# A minibinder against a FlgD Ig-like domain-containing protein

The target was a FlgD Ig-like domain-containing protein from a Solirubrobacterales bacterium.

Target sequence: MRIKLVGFLAALATMLAGSTAWAAMQPAPASFTLSASGNVSQGVTVKPVLKKPRTLGLVIFKAPKHTEVGTVVLGAFSGHPLIHWNLKVHGKVLSSGSYVISLRVFAHAKPADIPAPPPRKLTISGHHVRVG

Starting binder: SQIERQLTAKINKLIRATARVNGGEDARIFRKAAREARKKIKSEEQQAELLGLLFDFEEELEAAQ

In silico complex, binder last:
Amino acid sequence: MRIKLVGFLAALATMLAGSTAWAAMQPAPASFTLSASGNVSQGVTVKPVLKKPRTLGLVIFKAPKHTEVGTVVLGAFSGHPLIHWNLKVHGKVLSSGSYVISLRVFAHAKPADIPAPPPRKLTISGHHVRVG
Amino acid sequence: SQIERQLTAKINKLIRATARVNGGEDARIFRKAAREARKKIKSEEQQAELLGLLFDFEEELEAAQ
């Protein structure tokens, strides 16, 4: 009975201790894509394909050095959601440049598949945003 | 924020689910642990980690029925 609760409490304590090793082994959603209307002010739509409910985020790297810009928390979703992202990281709209966007799944204890979905490219030039 | 609202809603749902499956004592233990964890959480990323753990716990509770 308490075995289920003890397991949760142990995972919680591990998370609070700051361990990130578990996140590196999280199973990925089957795929995800981005789409954009072309204007930065309209943001982009994140379109994952999910086999079960997941808590999702984006990890953003700036090309060509692949400097980590930050992580955006999207929230919990299931199925084939259409998730709006306003292109903000830490409250600021991304500057002009080329970016590599990876999908992150938070806190999943039971891995199913190991390869992460392919990252997606995003280019911002002034007020214009292009996927690719 | 959306993550904050989702987190609150899921915790409340799981308090009730834990009470149904495991009983009131376990529900009180879960509620206290969740409340203490939220006091220590500083960022949206940590909120997302907690929410993910809550979904895993929900799956375990459902399997126990």

All structures and changes in binding described here were predicted by computation, and none was measured.

## Helix 3 and its neighbours on the target

The first variant put Glu49→Phe and Leu54→Trp into the binder's third helix. Glu49 had lain against the target's Met15, Phe106 and Ala107, with a salt bridge to Arg104 and a hydrogen bond to the Ala107 backbone, while Leu54 had touched the target's Phe8. The predicted effect was much weaker binding than with the parent sequence, meaning the best design so far. No reliable complex emerged, so lost polar bonds and crowding by the rings were only possible explanations.

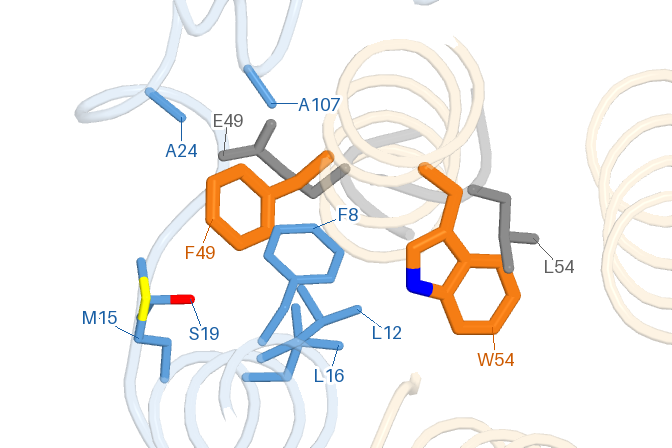
Glu49→Phe and Leu54→Trp near the target's Phe8, Met15 and Ala107, with old side chains gray, new ones orange and target residues blue. In every panel, a dashed line is a polar contact in that particular model; only those that persist from model to model count as bonds in the text.

Glu44→Gln and Glu49→Lys came next. The binder's Glu44 had rested on the target's Val73, and Glu49 had bridged to the target's Arg104. Here the prediction was that binding went down. Gln44 still reached Val73, but Lys49 kept only the target's Met15, and the binder's Glu45 also lost its salt bridge to Arg104. A positive charge near that arginine was a plausible cause, though not an isolated one.

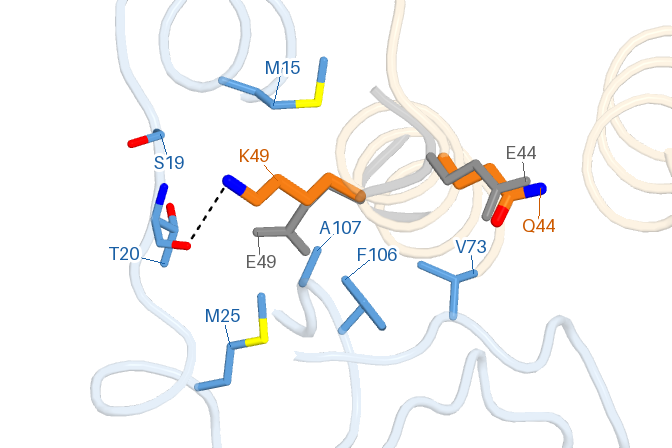
Glu49→Lys and Glu44→Gln with the target's Met15, Val73, Phe106 and Ala107.

Ile3→Val shortened a helix 1 side chain that had touched the target's Val73, and Leu51→Phe enlarged one lying on the target's Thr55 and Ala76. Introduced together, they impaired predicted binding. Val3 had no lasting contact, and Phe51 found only the partners leucine already had. The pair seemed to give up a hydrophobic contact for little in return.

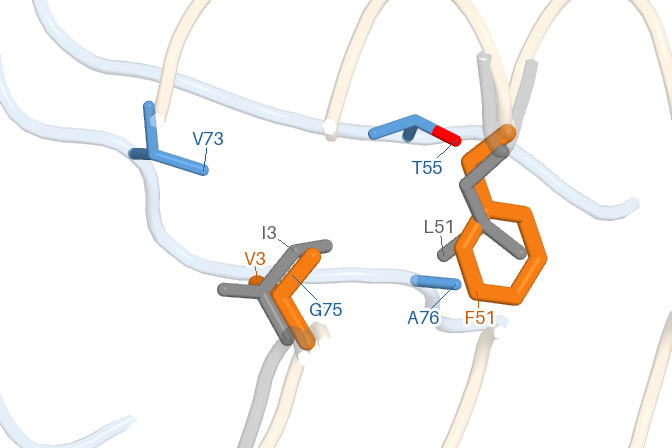
Leu51→Phe and Ile3→Val beside the target's Thr55, Val73 and Ala76.

Glu49→Arg and Glu59→Met replaced acids that had paired with the target's Arg104 and Lys52, respectively. The likely effect, as modelled, was weaker binding. Arg49 retained only the target's Met15, Met59 merely grazed Lys52 and Ala109, and the binder's Glu45 again let go of Arg104. The resemblance to the lysine variant suggested that a base was unwelcome at position 49.

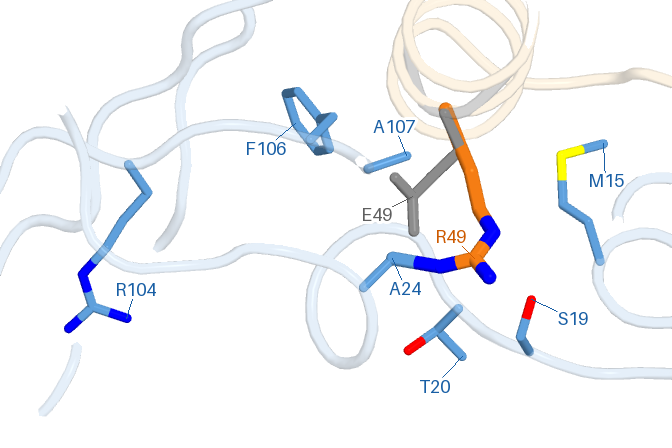
Glu49→Arg near the target's Met15, Arg104, Phe106 and Ala107.

Leu51→Phe, at the contact with the target's Thr55 and Ala76, was then paired with Glu25→Ala in helix 2, where the glutamate had formed a salt bridge to the target's Arg2. Computed binding was sharply down. Ala25 made no steady contact, Phe51 held only Ala76, and the binder's Glu45 and Ala48 lost contacts nearby. The ring may have unsettled helix 3, but the contacts did not explain the size of the drop.

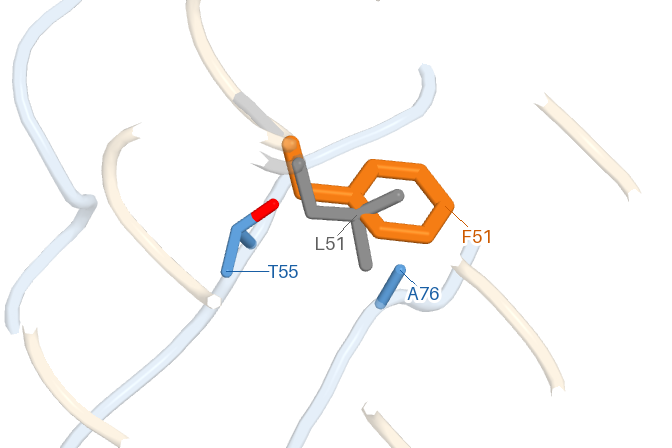
Leu51→Phe against the target's Thr55 and Ala76.

## Along the target's N-terminal segment

Ala33→Ile was made alone, at a helix 2 position that had only brushed the target's Leu9 and Leu12. In this binder it was predicted to impair binding. Ile33 did pack against the target's Phe8 and Leu9, so added contact was not enough. Perhaps the space between the helices was too tight for a larger side chain.

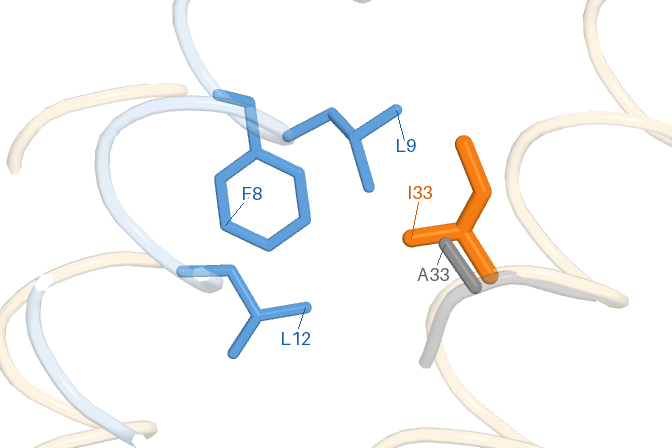
Ala33→Ile facing the target's Phe8, Leu9 and Leu12.

Glu25→Lys, also alone, reversed the charge that had paired with the target's Arg2. The expected effect was binding neither stronger nor weaker, and the parent sequence was kept. Lys25 had no stable partner. The salt bridge therefore seemed dispensable, as exposed ion pairs often are, and its loss was unlikely to explain the earlier Glu25→Ala variant.

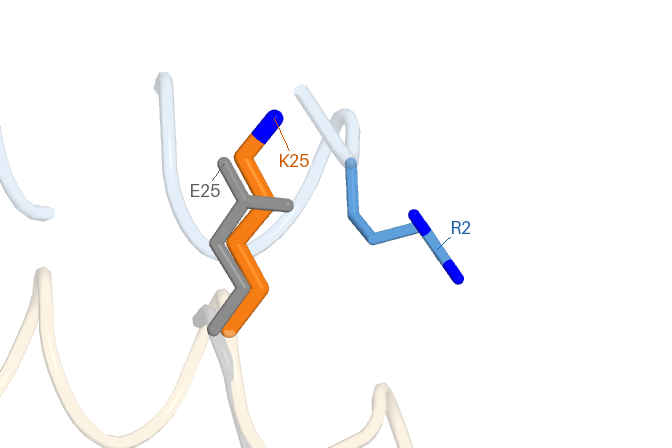
Glu25→Lys and the target's Arg2.

The next variant combined Ile3→Tyr with Leu53→Val. Ile3 had touched the target's Val73, while Leu53 had sat among the target's Phe8, Ala11, Leu12, Met15 and Ala107. The model put binding far down and gave no dependable pose. Valine is shorter than leucine and less suited to a helix, so it may have underfilled this hydrophobic site, although the tyrosine could also have been responsible.

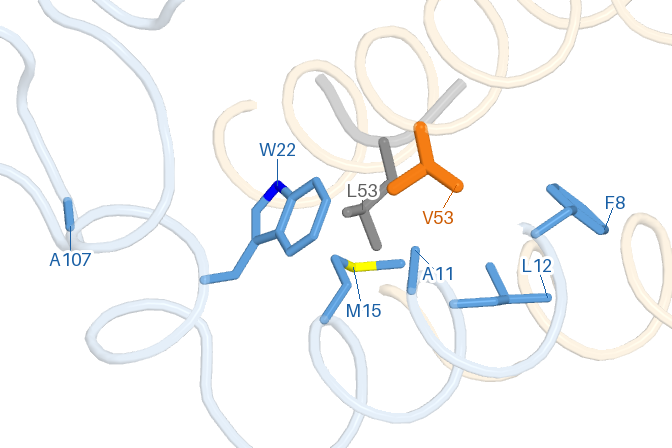
Leu53→Val among the target's Phe8, Ala11, Leu12, Met15 and Ala107.

Ala34→Met lengthened a helix 2 residue that had made no consistent contact with the target. This substitution improved predicted binding, and the variant became the parent sequence. Met34 reached the target's Phe8, although the binder's Asp56 and Glu60 lost their packing against the target's His108 and Lys4. A flexible, unbranched side chain probably extended the hydrophobic cover of Phe8 without forcing the helices apart.

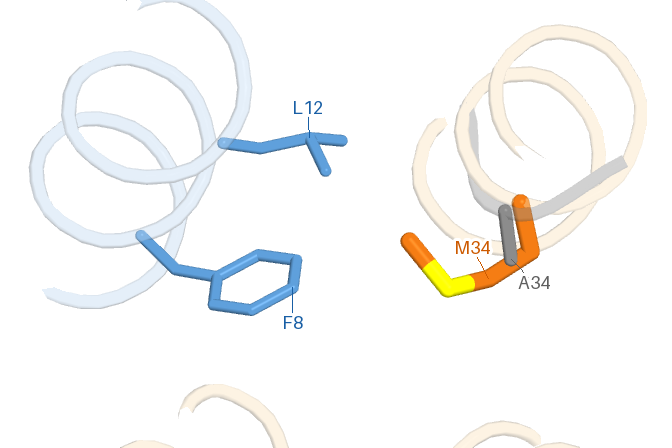
Ala34→Met with the target's Phe8 and Leu12.

Ile29→Val and Phe57→Ala trimmed binder residues that had both touched the target's Leu5, with Phe57 also lying on Phe8. The predicted result was weaker binding. Val29 kept Leu5, but Ala57 retained only Phe8, and peripheral contacts with the target's Arg2 and Lys4 disappeared. Loss of the ring's broad nonpolar surface seemed the likelier cause.

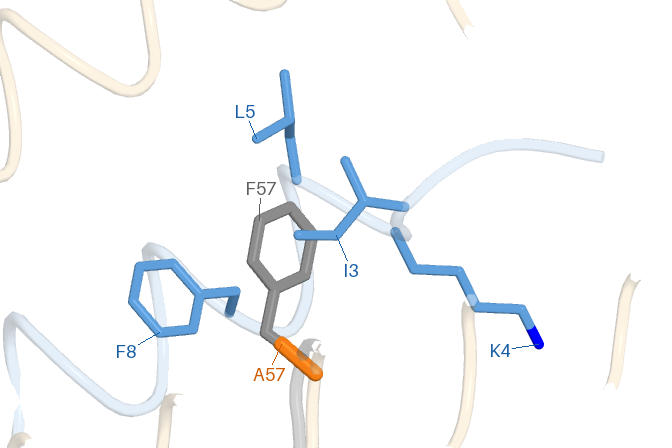
Phe57→Ala beside the target's Lys4, Leu5 and Phe8.

Glu49→Pro and Leu54→Phe returned to helix 3, where Glu49 had engaged the target's Met15, Phe106 and Arg104, and Leu54 the target's Phe8. In the calculation, binding fell steeply, and the binder could not be placed with confidence. Proline lacks the backbone amide hydrogen a helix needs and may have distorted this one, though a ring at position 54 could have contributed.

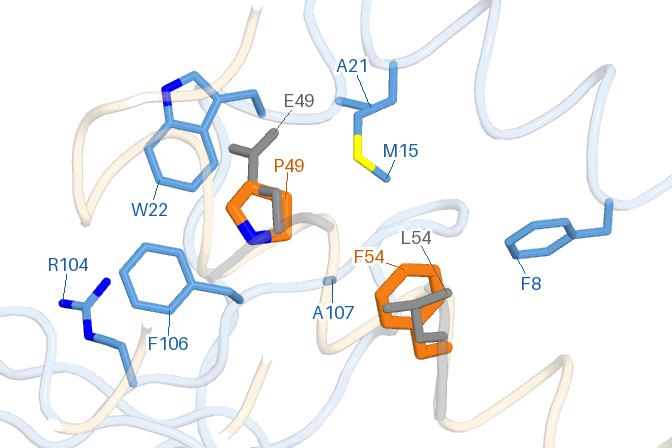
Glu49→Pro and Leu54→Phe near the target's Phe8, Met15, Arg104 and Phe106.

## The target's strands and loops

Gly52→Thr and Phe55→Leu both lay in the binder's helix 3. Gly52 had scarcely reached the target's Thr55, Phe106 and Ala107, and Phe55 had rested on the target's Pro53 and Ala76. Together they were predicted to improve binding, and both were carried forward. Thr52 hydrogen-bonded to the target's Thr55 and packed against Phe106, while Leu55 lay on Pro53 and Arg54. The binder's Leu53 regained the target's Phe8 and Leu12, and Glu45 lost its salt bridge to Arg104. Threonine plausibly filled a gap while satisfying a polar neighbour, but the credit belonged to the pair.

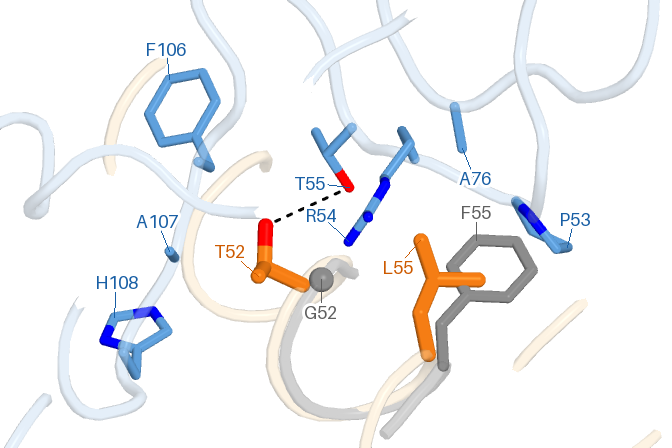
Phe55→Leu and Gly52→Thr with the target's Pro53, Arg54, Thr55 and Phe106.

Glu25→Ile and Glu59→Arg replaced the binder's salt-bridge partners for the target's Arg2 and Lys52. The computed effect was essentially no change in binding, so neither was adopted. Ile25 only skimmed Arg2, and Arg59 placed a positive charge close to Lys52. These ion pairs apparently mattered little, which also pointed to position 49 in the earlier Glu49→Arg and Glu59→Met variant.

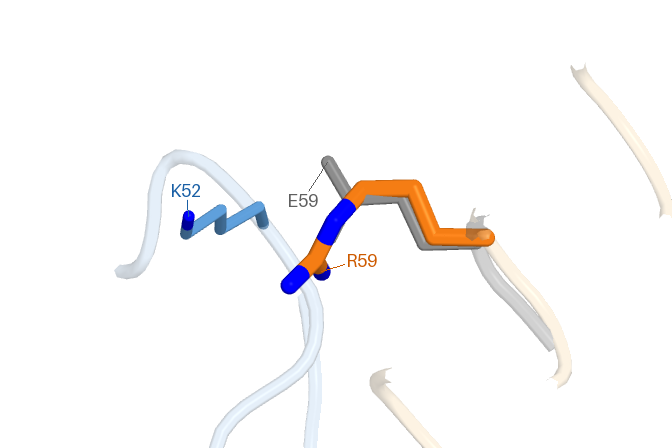
Glu59→Arg next to the target's Lys52.

Gln6→Ile was combined with Ala33→Leu. Gln6, in helix 1, had packed on the target's Gly75 and Ala76 and hydrogen-bonded to the Ala76 backbone, while Ala33 had lightly touched the target's Leu9 and Leu12. Predicted binding was far down, with no trustworthy model of the complex. Isoleucine could not make that hydrogen bond, and leucine again added bulk at position 33, so either or both may have been at fault.

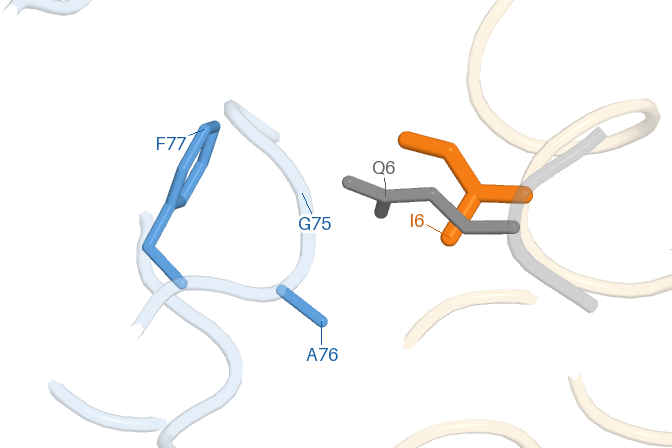
Gln6→Ile by the target's Gly75, Ala76 and Phe77.

Gln6→Tyr changed the same contact with the target's Gly75 and Ala76 on its own. When introduced into the parent sequence, it impaired modelled binding. Tyr6 lay against the target's Gly75 and Phe77 but made no hydrogen bond to Ala76, and several contacts shifted elsewhere. This strand seemed to prefer an amide that could pair with its backbone over a larger packing surface.

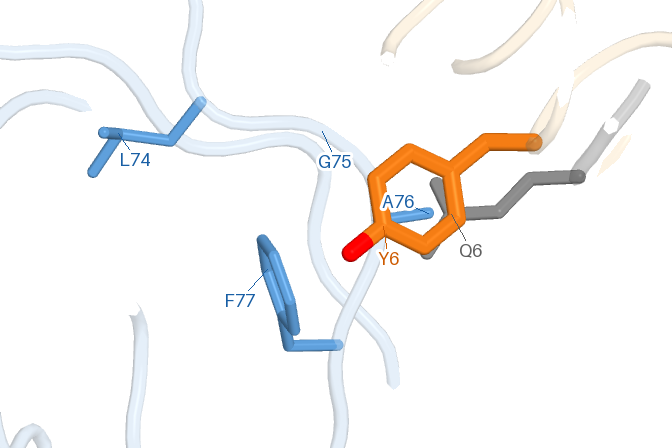
Gln6→Tyr along the target's Gly75, Ala76 and Phe77.

Glu44→Trp and Leu51→Ile altered binder residues that had touched the target's Val73 and Ala76, respectively. Binding was expected to get weaker. Trp44 found nothing beyond Val73, Ile51 only grazed the target's Thr55 and Ala76, and the binder's Leu53 lost the target's His108. Leucine's shape may have suited position 51 better than either alternative, though it was never changed alone.

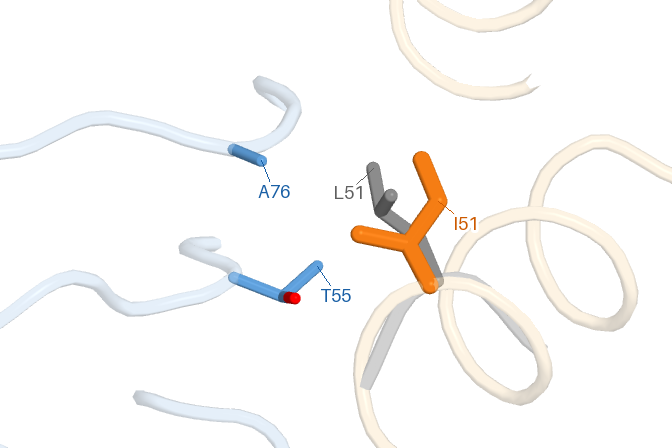
Leu51→Ile opposite the target's Thr55 and Ala76.

Ile29→Val reappeared with Thr52→Leu. Ile29 had touched the target's Leu5, and Thr52 had hydrogen-bonded to the target's Thr55 while packing on Phe106. The prediction had binding substantially down. Val29 again kept Leu5. Leu52 spread over the target's Phe106, Ala107 and His108 without the hydrogen bond, and the binder's Leu55 lost the target's Arg54. Position 52 probably called for a small polar side chain, although the valine's share was unresolved.

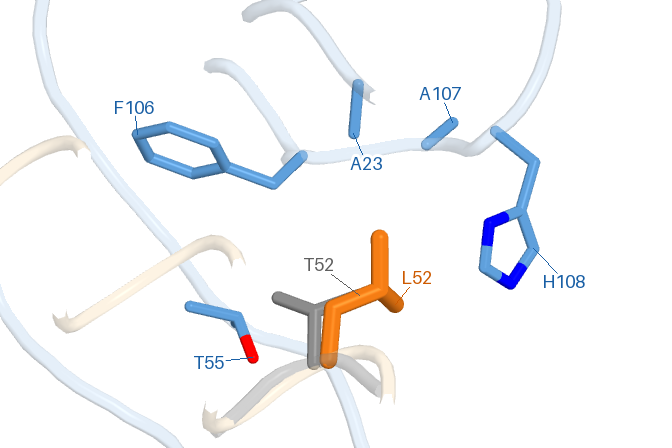
Thr52→Leu among the target's Thr55, Phe106, Ala107 and His108.

Asn22→Leu in helix 1 was paired with Asp56→Glu in helix 3. Asn22 had packed on the target's Met1 and hydrogen-bonded to its backbone, whereas Asp56 no longer had a steady contact. The two substitutions improved predicted binding and were kept. Leu22 lay against the target's Arg2, presumably along its aliphatic stem, and Glu56 just reached the target's His108. These modest contacts did not clearly explain the gain. Both new residues favor helices more than those they replaced, which may have helped.

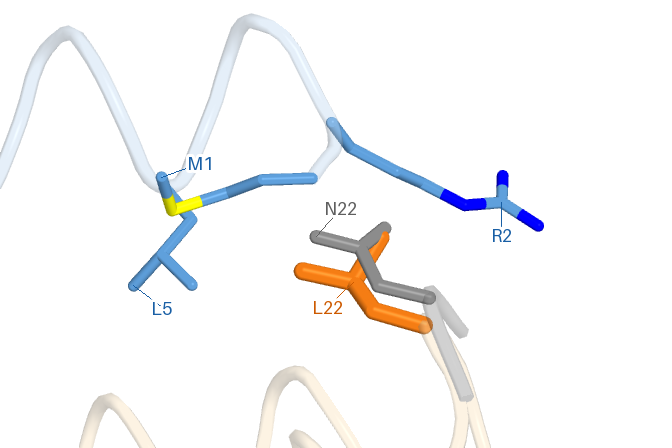
Asn22→Leu near the target's Met1, Arg2 and Leu5.

## What the target asks of a binder

The best design carried Asn22→Leu, Ala34→Met, Gly52→Thr, Phe55→Leu and Asp56→Glu. It was predicted to bind far better than the starting binder, through a confidently modelled interface.

Final binder: SQIERQLTAKINKLIRATARVLGGEDARIFRKAMREARKKIKSEEQQAELLTLLLEFEEELEAAQ

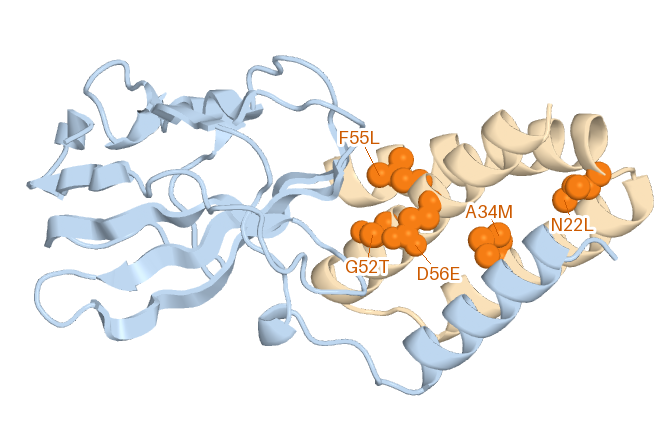
The final complex, with the target pale blue, the binder pale orange and the side chains that differ from the start as orange spheres.

The predictions favored hydrophobic cover of the target's N-terminal helix. The binder's Phe30, Met34, Leu53, Leu54 and Phe57 surrounded the target's Phe8, while Ile29 lay on its Leu5, and Ile41, Glu49 and Leu50 on its Met15. Methionine at position 34 was the only gain traced to a single substitution, whereas neighbouring position 33 seemed best left small.

Against the target's strands, the predictions favored precise polar contacts: the binder's Gln6 to the backbone of the target's Ala76, and its Thr52 to the target's Thr55. Aliphatic binder residues flanked them, with Ile3 on Val73, Leu51 on Ala76, and Leu55 on Pro53 and Arg54. At the edges, the binder's Leu22 and Glu56 were favored as a pair, and the salt bridges from positions 25 and 59 appeared optional.

The predictions argued against trading the hydrogen bonds at binder positions 6 and 52 for bulk. They also discouraged shrinking Leu53 or Phe57, placing rings at 51 or 54, and putting a base, ring or proline at 49, even though Glu49 had no salt bridge in the final model. Most of these cautions came from paired substitutions and were less certain for any one residue.